Substitutions in a nanobody against a ubiquinone-binding protein

The starting design is a 117-residue nanobody that sits against a largely hydrophobic patch on its target, a ubiquinone-binding protein from Methylocystaceae.

Target sequence: MKRFRDRRHVPYAAAEMFRLVSDVESYPKFVPLCEGMRVRRRTPLEHGIEIIVAEMQVGFKAICERYTSRVTCDSPKLEVRVEYIDGPFKRLESRWTFRDEEPNASGSKRSCVDFSIAYEFKSAALGLLMGAVFDKAFHKYADAFVERAGKVYGRAAGSLRSLS

Starting nanobody: EVQLVESGGGLVQTGGSLRLSCTASGSILIFISMGWYRQVPGTQYELVAGIDNGGKTAYEDSVKGRFTISRDNAKNTLYLQMNSLKPEDTGMYYCAGLLKKTLELSWGQGTQVTVSS

This is the structural model for those sequences.
Amino acid sequence: MKRFRDRRHVPYAAAEMFRLVSDVESYPKFVPLCEGMRVRRRTPLEHGIEIIVAEMQVGFKAICERYTSRVTCDSPKLEVRVEYIDGPFKRLESRWTFRDEEPNASGSKRSCVDFSIAYEFKSAALGLLMGAVFDKAFHKYADAFVERAGKVYGRAAGSLRSLS
Amino acid sequence: EVQLVESGGGLVQTGGSLRLSCTASGSILIFISMGWYRQVPGTQYELVAGIDNGGKTAYEDSVKGRFTISRDNAKNTLYLQMNSLKPEDTGMYYCAGLLKKTLELSWGQGTQVTVSS
């Protein structure tokens, strides 16, 4: 089981970042290794929760894999949870949470974005050969979304990676 | 830039054996892992075996017990010993290596394996 966590302080509102992460159909434009995305079903639930069953096409050179996940978008909690259904993994789960922070000195909106992922490959050969590629891709996820936020919202995505 | 060249393919009867070689133009120590892929006609590419720098190996279930991956760092060569071959093993076999510095996958041009019934 491989695990990774990433925390970012970004110059965007928590709701703005939640909207980006919830928009799974846009992922092929910017998410590492994502070559396609197909929403099979959208199920709105009570209390501002939406469940998306989505199939992501993951590609690297001539290798193409497909995995299906259940994405729970919880608007009141500003949380996106991903649960694995089928594909090249034995298990995969990830979680995004977003929390507004005090505006900076200029009054600009700010938020804290927390990303976590845990995964294990079904194929030992795939994990052995390609594990470092997937690990690098997941380490770049938060960067990809921050850069995307700059393009979508018209503000600099810049050097605000982690205030550690 | 290291090039990978496969050889050792050919025509063999069911139950036969072949040994594939993948010779690199430079040190294979630039790869953190190497492996063999195949494309069986009418299908997607399939990873059949992998090996890392520590010598740990892994195999797809369909070839486990029949195929053996190995490497010779001094000769900069990756091998695939294929035993008990079946017609379903027919395809183009490619050597691949994952570059340590860039995490890019380097491919060879492939070698044809044909298993007659």

Numbering runs sequentially along each chain, without an antibody scheme. All three CDR loops meet the target's helical stretch from A124 to K136, helped by the binder's framework residues Y37 and L47. Binder L105 and W107 cover a second target segment, F60 to I63. However plausible they look, the structures and binding effects here are computed predictions, not measurements.

Each trial is compared with the template, the best design so far. Substitutions are always in the binder.

1. Problem: A58, in CDR2, rests against target A124 and L128. Is A58V an upgrade over the starting design? Solution: No, it is predicted to be a sideways move, and the template stays. Valine adds contact with target A125, but binder S33 loses its hydrogen bond to the target backbone, so gain and loss may cancel.

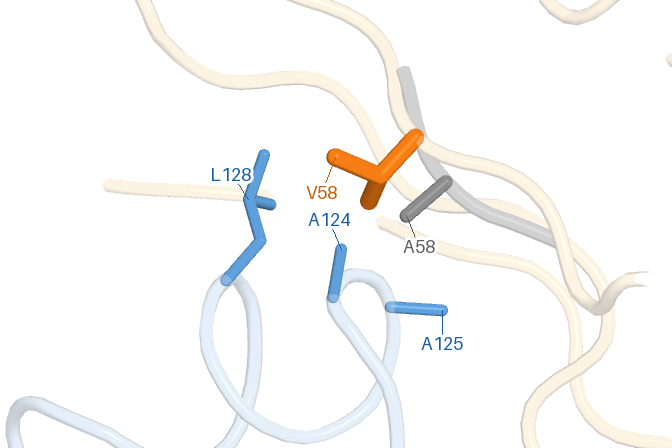
A58V beside target A124, A125 and L128, with the old side chain gray, the new one orange and target residues blue. Each close-up shows one of several predicted models, with close polar atoms joined by dashes; only those that persist from model to model count as bonds in the text.

2. Problem: L98, in CDR3, contacts target V133. Would you expect L98I to destabilise the complex? Solution: No, the complex is predicted to be stabilised, and L98I enters the template. Isoleucine reaches target L129 and M130 as well as V133. Branching closer to the backbone probably fits this hydrophobic surface better.

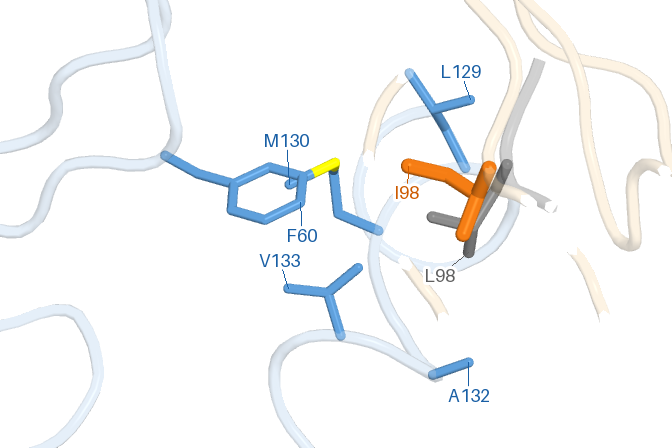
L98I with target F60, L129, M130, A132 and V133.

3. Problem: In CDR1, S33 lies against target L129 and hydrogen-bonds to its backbone, while G35 grazes the same residue. How would you describe the impact of S33Y with G35L? Solution: Strongly negative for predicted binding, so the template stays. No reliable bound arrangement emerges. There may be too little room near target L129, though neither substitution can be blamed alone.

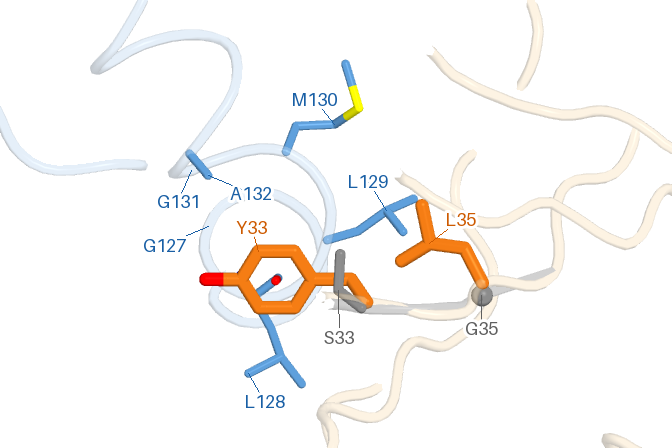
S33Y and G35L laid onto the template's pose, with target residues G127 to A132.

4. Problem: In CDR3, I98 contacts target L129, M130 and V133, and T102 brushes target K136. Does a variant with I98Y and T102E bind more tightly or more loosely? Solution: Neither; it is expected to bind about as well and is not kept. Tyrosine adds target F60, while glutamate stays at the fringe of target K136 despite their opposite charges. Neighbouring contacts shift, including a new hydrogen bond from binder K100's backbone to target K136, with no evident net benefit.

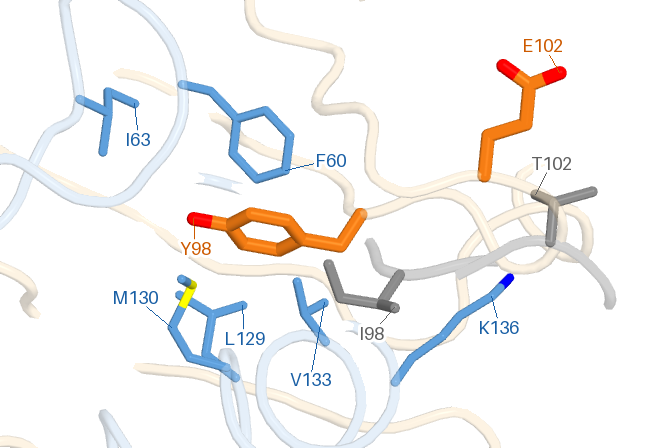
I98Y and T102E with target F60, L129, M130, V133 and K136.

5. Problem: I32 in CDR1 only skims target A132, as Y59 in CDR2 does target A125. True or false: I32R with Y59L strengthens binding. Solution: True, predicted binding improves, and both join the template. Arginine settles against target A132, perhaps using its long aliphatic stem, while L59 remains marginal. That contact may explain the gain, but the substitutions are not tested separately.

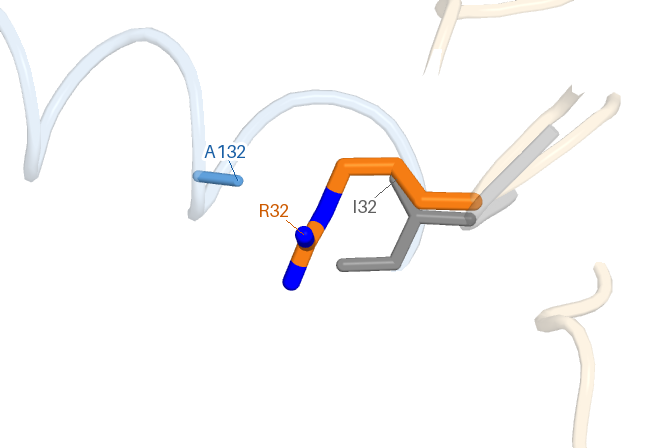
I32R beside target A132.

6. Problem: S33 still holds target L129 through packing and a hydrogen bond. Which tag fits S33W: better, worse or tie? Solution: Worse, by prediction, so serine stays. Tryptophan spreads over target L128, L129 and A132, and hydrogen bonds appear from binder R32 and K101 to target A132 and K136, respectively. However, serine's hydrogen bond disappears, binder Y37 leaves target L129, and binder I98 leaves target M130 and V133. The large ring seems to disturb its neighbours' fit.

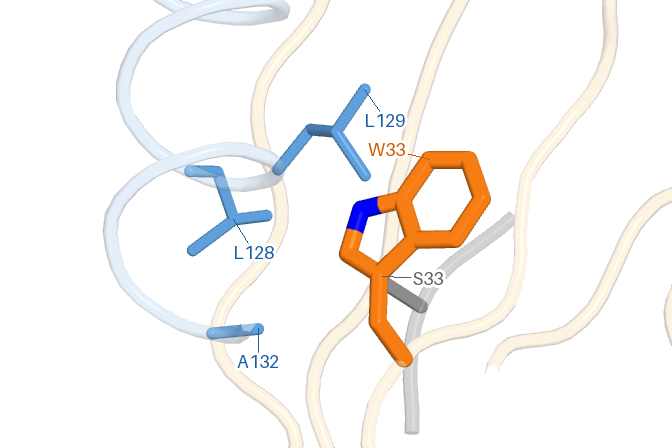
S33W with target L128, L129 and A132.

7. Problem: G50, in CDR2, lies just within reach of target A125 and L128, and S33 bonds to target L129. Is S33T with G50K an upgrade? Solution: No, it is a large predicted downgrade and is dropped. The variant cannot be placed on the target with confidence. Lysine may force bulk and charge into a tight hydrophobic space, although threonine could contribute.

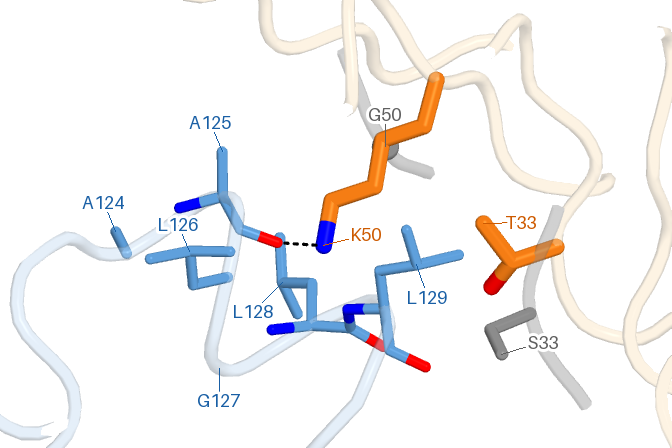
G50K and S33T with target residues A124 to L129.

8. Problem: Consider G50 alone, with its faint contact to target A125 and L128. Would you expect G50F to destabilise the complex? Solution: Yes, severely, according to the prediction, and glycine stays. Again there is no dependable bound structure. Since even a hydrophobic replacement fails, lack of space is the likelier problem.

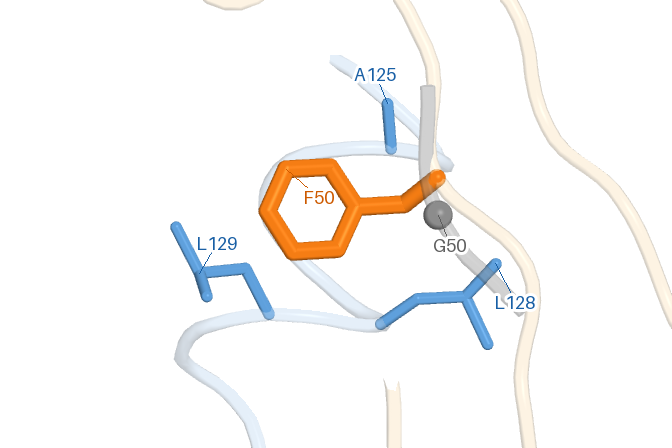
G50F with target A125, L128 and L129.

9. Problem: S33 bonds to target L129, while in CDR2, K56 leans on target L128 and L59 grazes target A125. What is the impact of combining S33T, K56R and L59F? Solution: Negative for modelled binding, and none is kept. Threonine preserves serine's contacts, arginine largely withdraws from target L128, and phenylalanine only brushes target A124 and A125. Weaker packing at position 56 is a possible cause, but is not isolated.

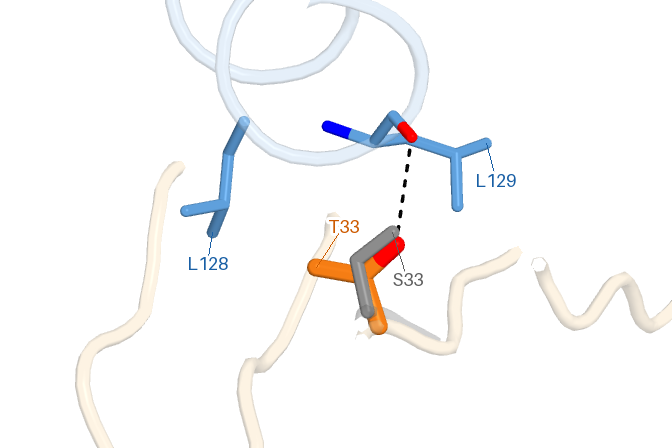
S33T beside target L128 and L129.

10. Problem: D52 in CDR2 meets target L128, and L105 in CDR3 covers target F60, K61 and I63. Would you tell me whether D52F with L105N binds more tightly or more loosely? Solution: More loosely, the prediction says, so the template stands. Phenylalanine still meets target L128, but asparagine retains only target F60. Lost hydrophobic coverage plausibly outweighs a new contact between binder Q44 and target R66, though D52F may also matter.

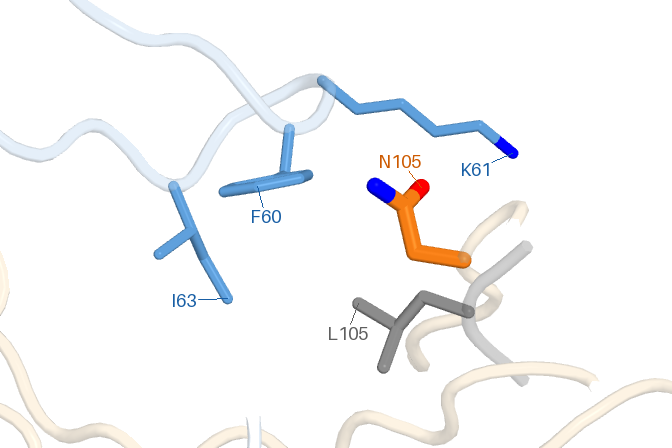
L105N with target F60, K61 and I63.

11. Problem: S33 and I98 both touch target L129, and I98 also meets target M130 and V133. True or false: S33R with I98T strengthens binding. Solution: False; computed binding is far weaker, and both are discarded. With no trustworthy placement, we can only suspect crowding by arginine, poorer hydrophobic packing by threonine, or both.

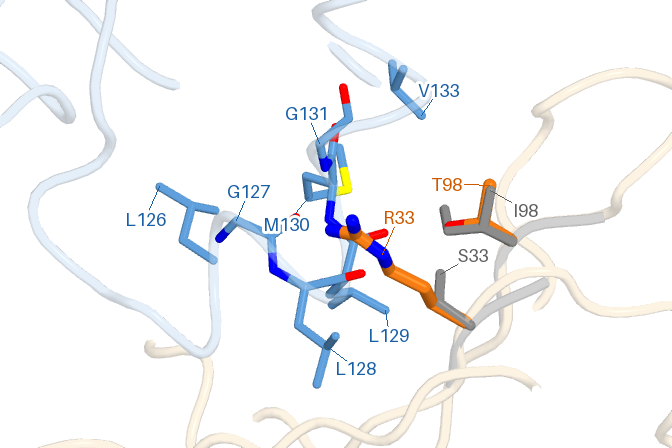
S33R and I98T laid onto the template's pose, with target residues including L129, M130 and V133.

12. Problem: R32 rests on target A132, and D52 on target L128. Would you tag R32K with D52N as better, worse or tie? Solution: A predicted tie, leaving the template unchanged. Both replacements keep the same partners, which suggests that neither arginine's particular head group nor aspartate's charge is essential.

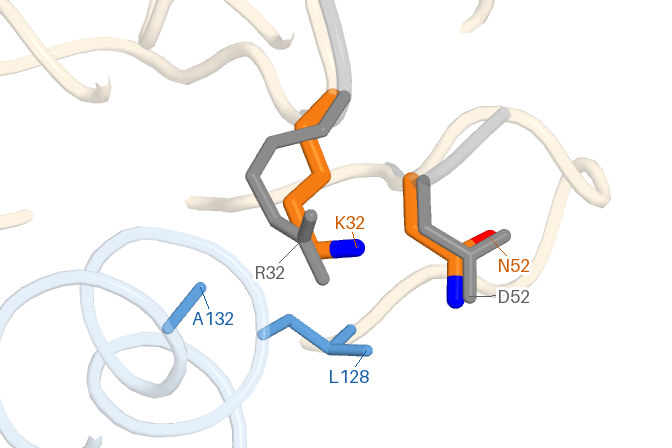
R32K and D52N with target L128 and A132.

13. Problem: I30 in CDR1 and L99 and K100 in CDR3 make no lasting contact with the target. Are I30S, L99H and K100S together an upgrade? Solution: Yes, predicted binding improves, and all three enter the template. The new residues make no steady contact either, so the contacts do not explain this gain.

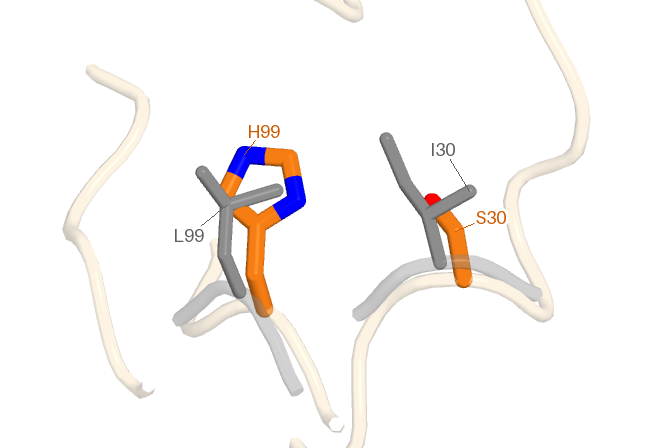
I30S and L99H, with no target residue near enough to draw.

14. Problem: L103, in CDR3, lies against target A132 and K136. Would you expect L103G to destabilise the complex? Solution: Yes, the modelled complex is less stable, and leucine stays. Glycine gives up both contacts and merely grazes target F60. Removing the side chain probably costs packing and may loosen the loop.

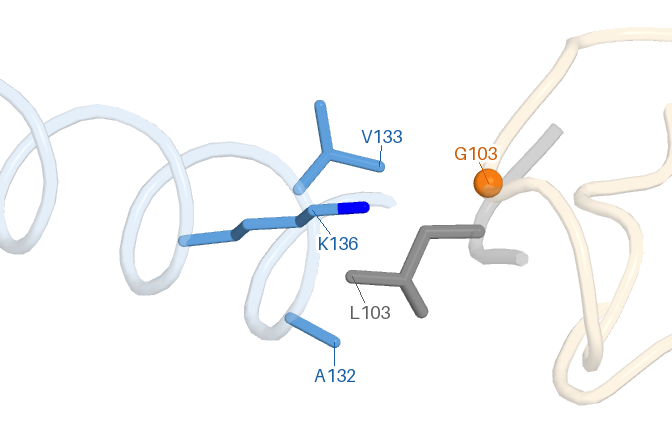
L103G with target A132, V133 and K136.

15. Problem: L105 spans target F60, K61 and I63. How would you describe the impact of L105A? Solution: Negative for predicted binding, so it is not adopted. Alanine, like asparagine earlier, keeps only target F60. Being nonpolar is apparently insufficient without leucine's reach.

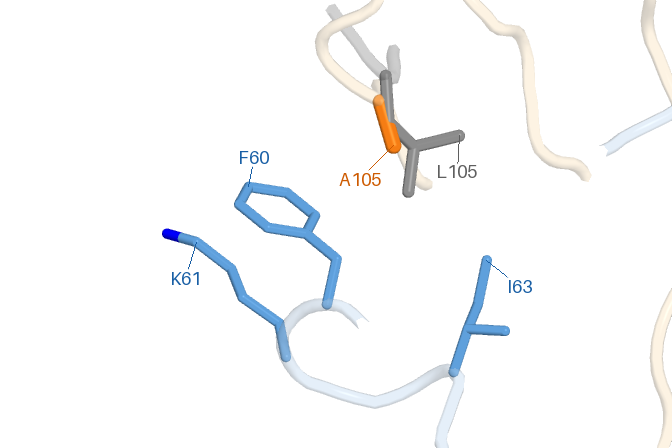
L105A with target F60, K61 and I63.

16. Problem: G35 lightly touches target L129, and L103 contacts target A132 and K136. Does G35M with L103R bind more tightly or more loosely than the template? Solution: Far more loosely, by prediction, and the template holds. No convincing bound arrangement is found. Both variants that enlarge G35 fare very badly, hinting at crowding, but each carries a second substitution that could be responsible.

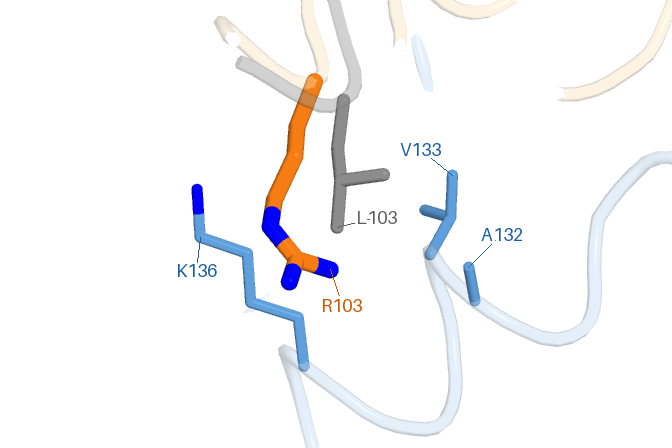
L103R laid onto the template's pose, with target A132, V133 and K136.

The best design carries I30S, I32R, Y59L, L98I, L99H and K100S. It is predicted to bind far better than the starting design, and its modelled interface is moderately confident.

Final nanobody: EVQLVESGGGLVQTGGSLRLSCTASGSILSFRSMGWYRQVPGTQYELVAGIDNGGKTALEDSVKGRFTISRDNAKNTLYLQMNSLKPEDTGMYYCAGIHSKTLELSWGQGTQVTVSS

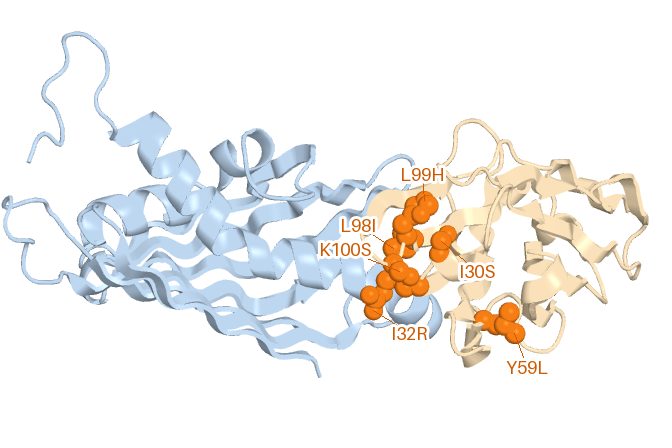
The whole final complex, with the target pale blue, the binder pale orange and side chains that differ from the start as orange spheres.

What, then, does this target want? The predictions favor well-fitted hydrophobic side chains in CDR3: isoleucine at 98 against target L129, M130 and V133, leucine at 103 against target A132 and K136, and leucine at 105 across target F60, K61 and I63. Binder framework residues Y37, Y45, L47 and W107 extend this surface, and binder E60 hydrogen-bonds to target S123.

Near target L128 and L129, they favor small binder residues: serine at 33, with its hydrogen bond to the target backbone, glycine at 50 and, less certainly, glycine at 35. There appears to be more latitude at binder position 32 (arginine or lysine), 52 (aspartate or asparagine) and 58 (alanine or valine), while binder K56 is probably worth keeping against target L128. The predictions argue against adding bulk at the small positions, trimming the leucines at 103 and 105, or assuming that an extra contact makes a better binder.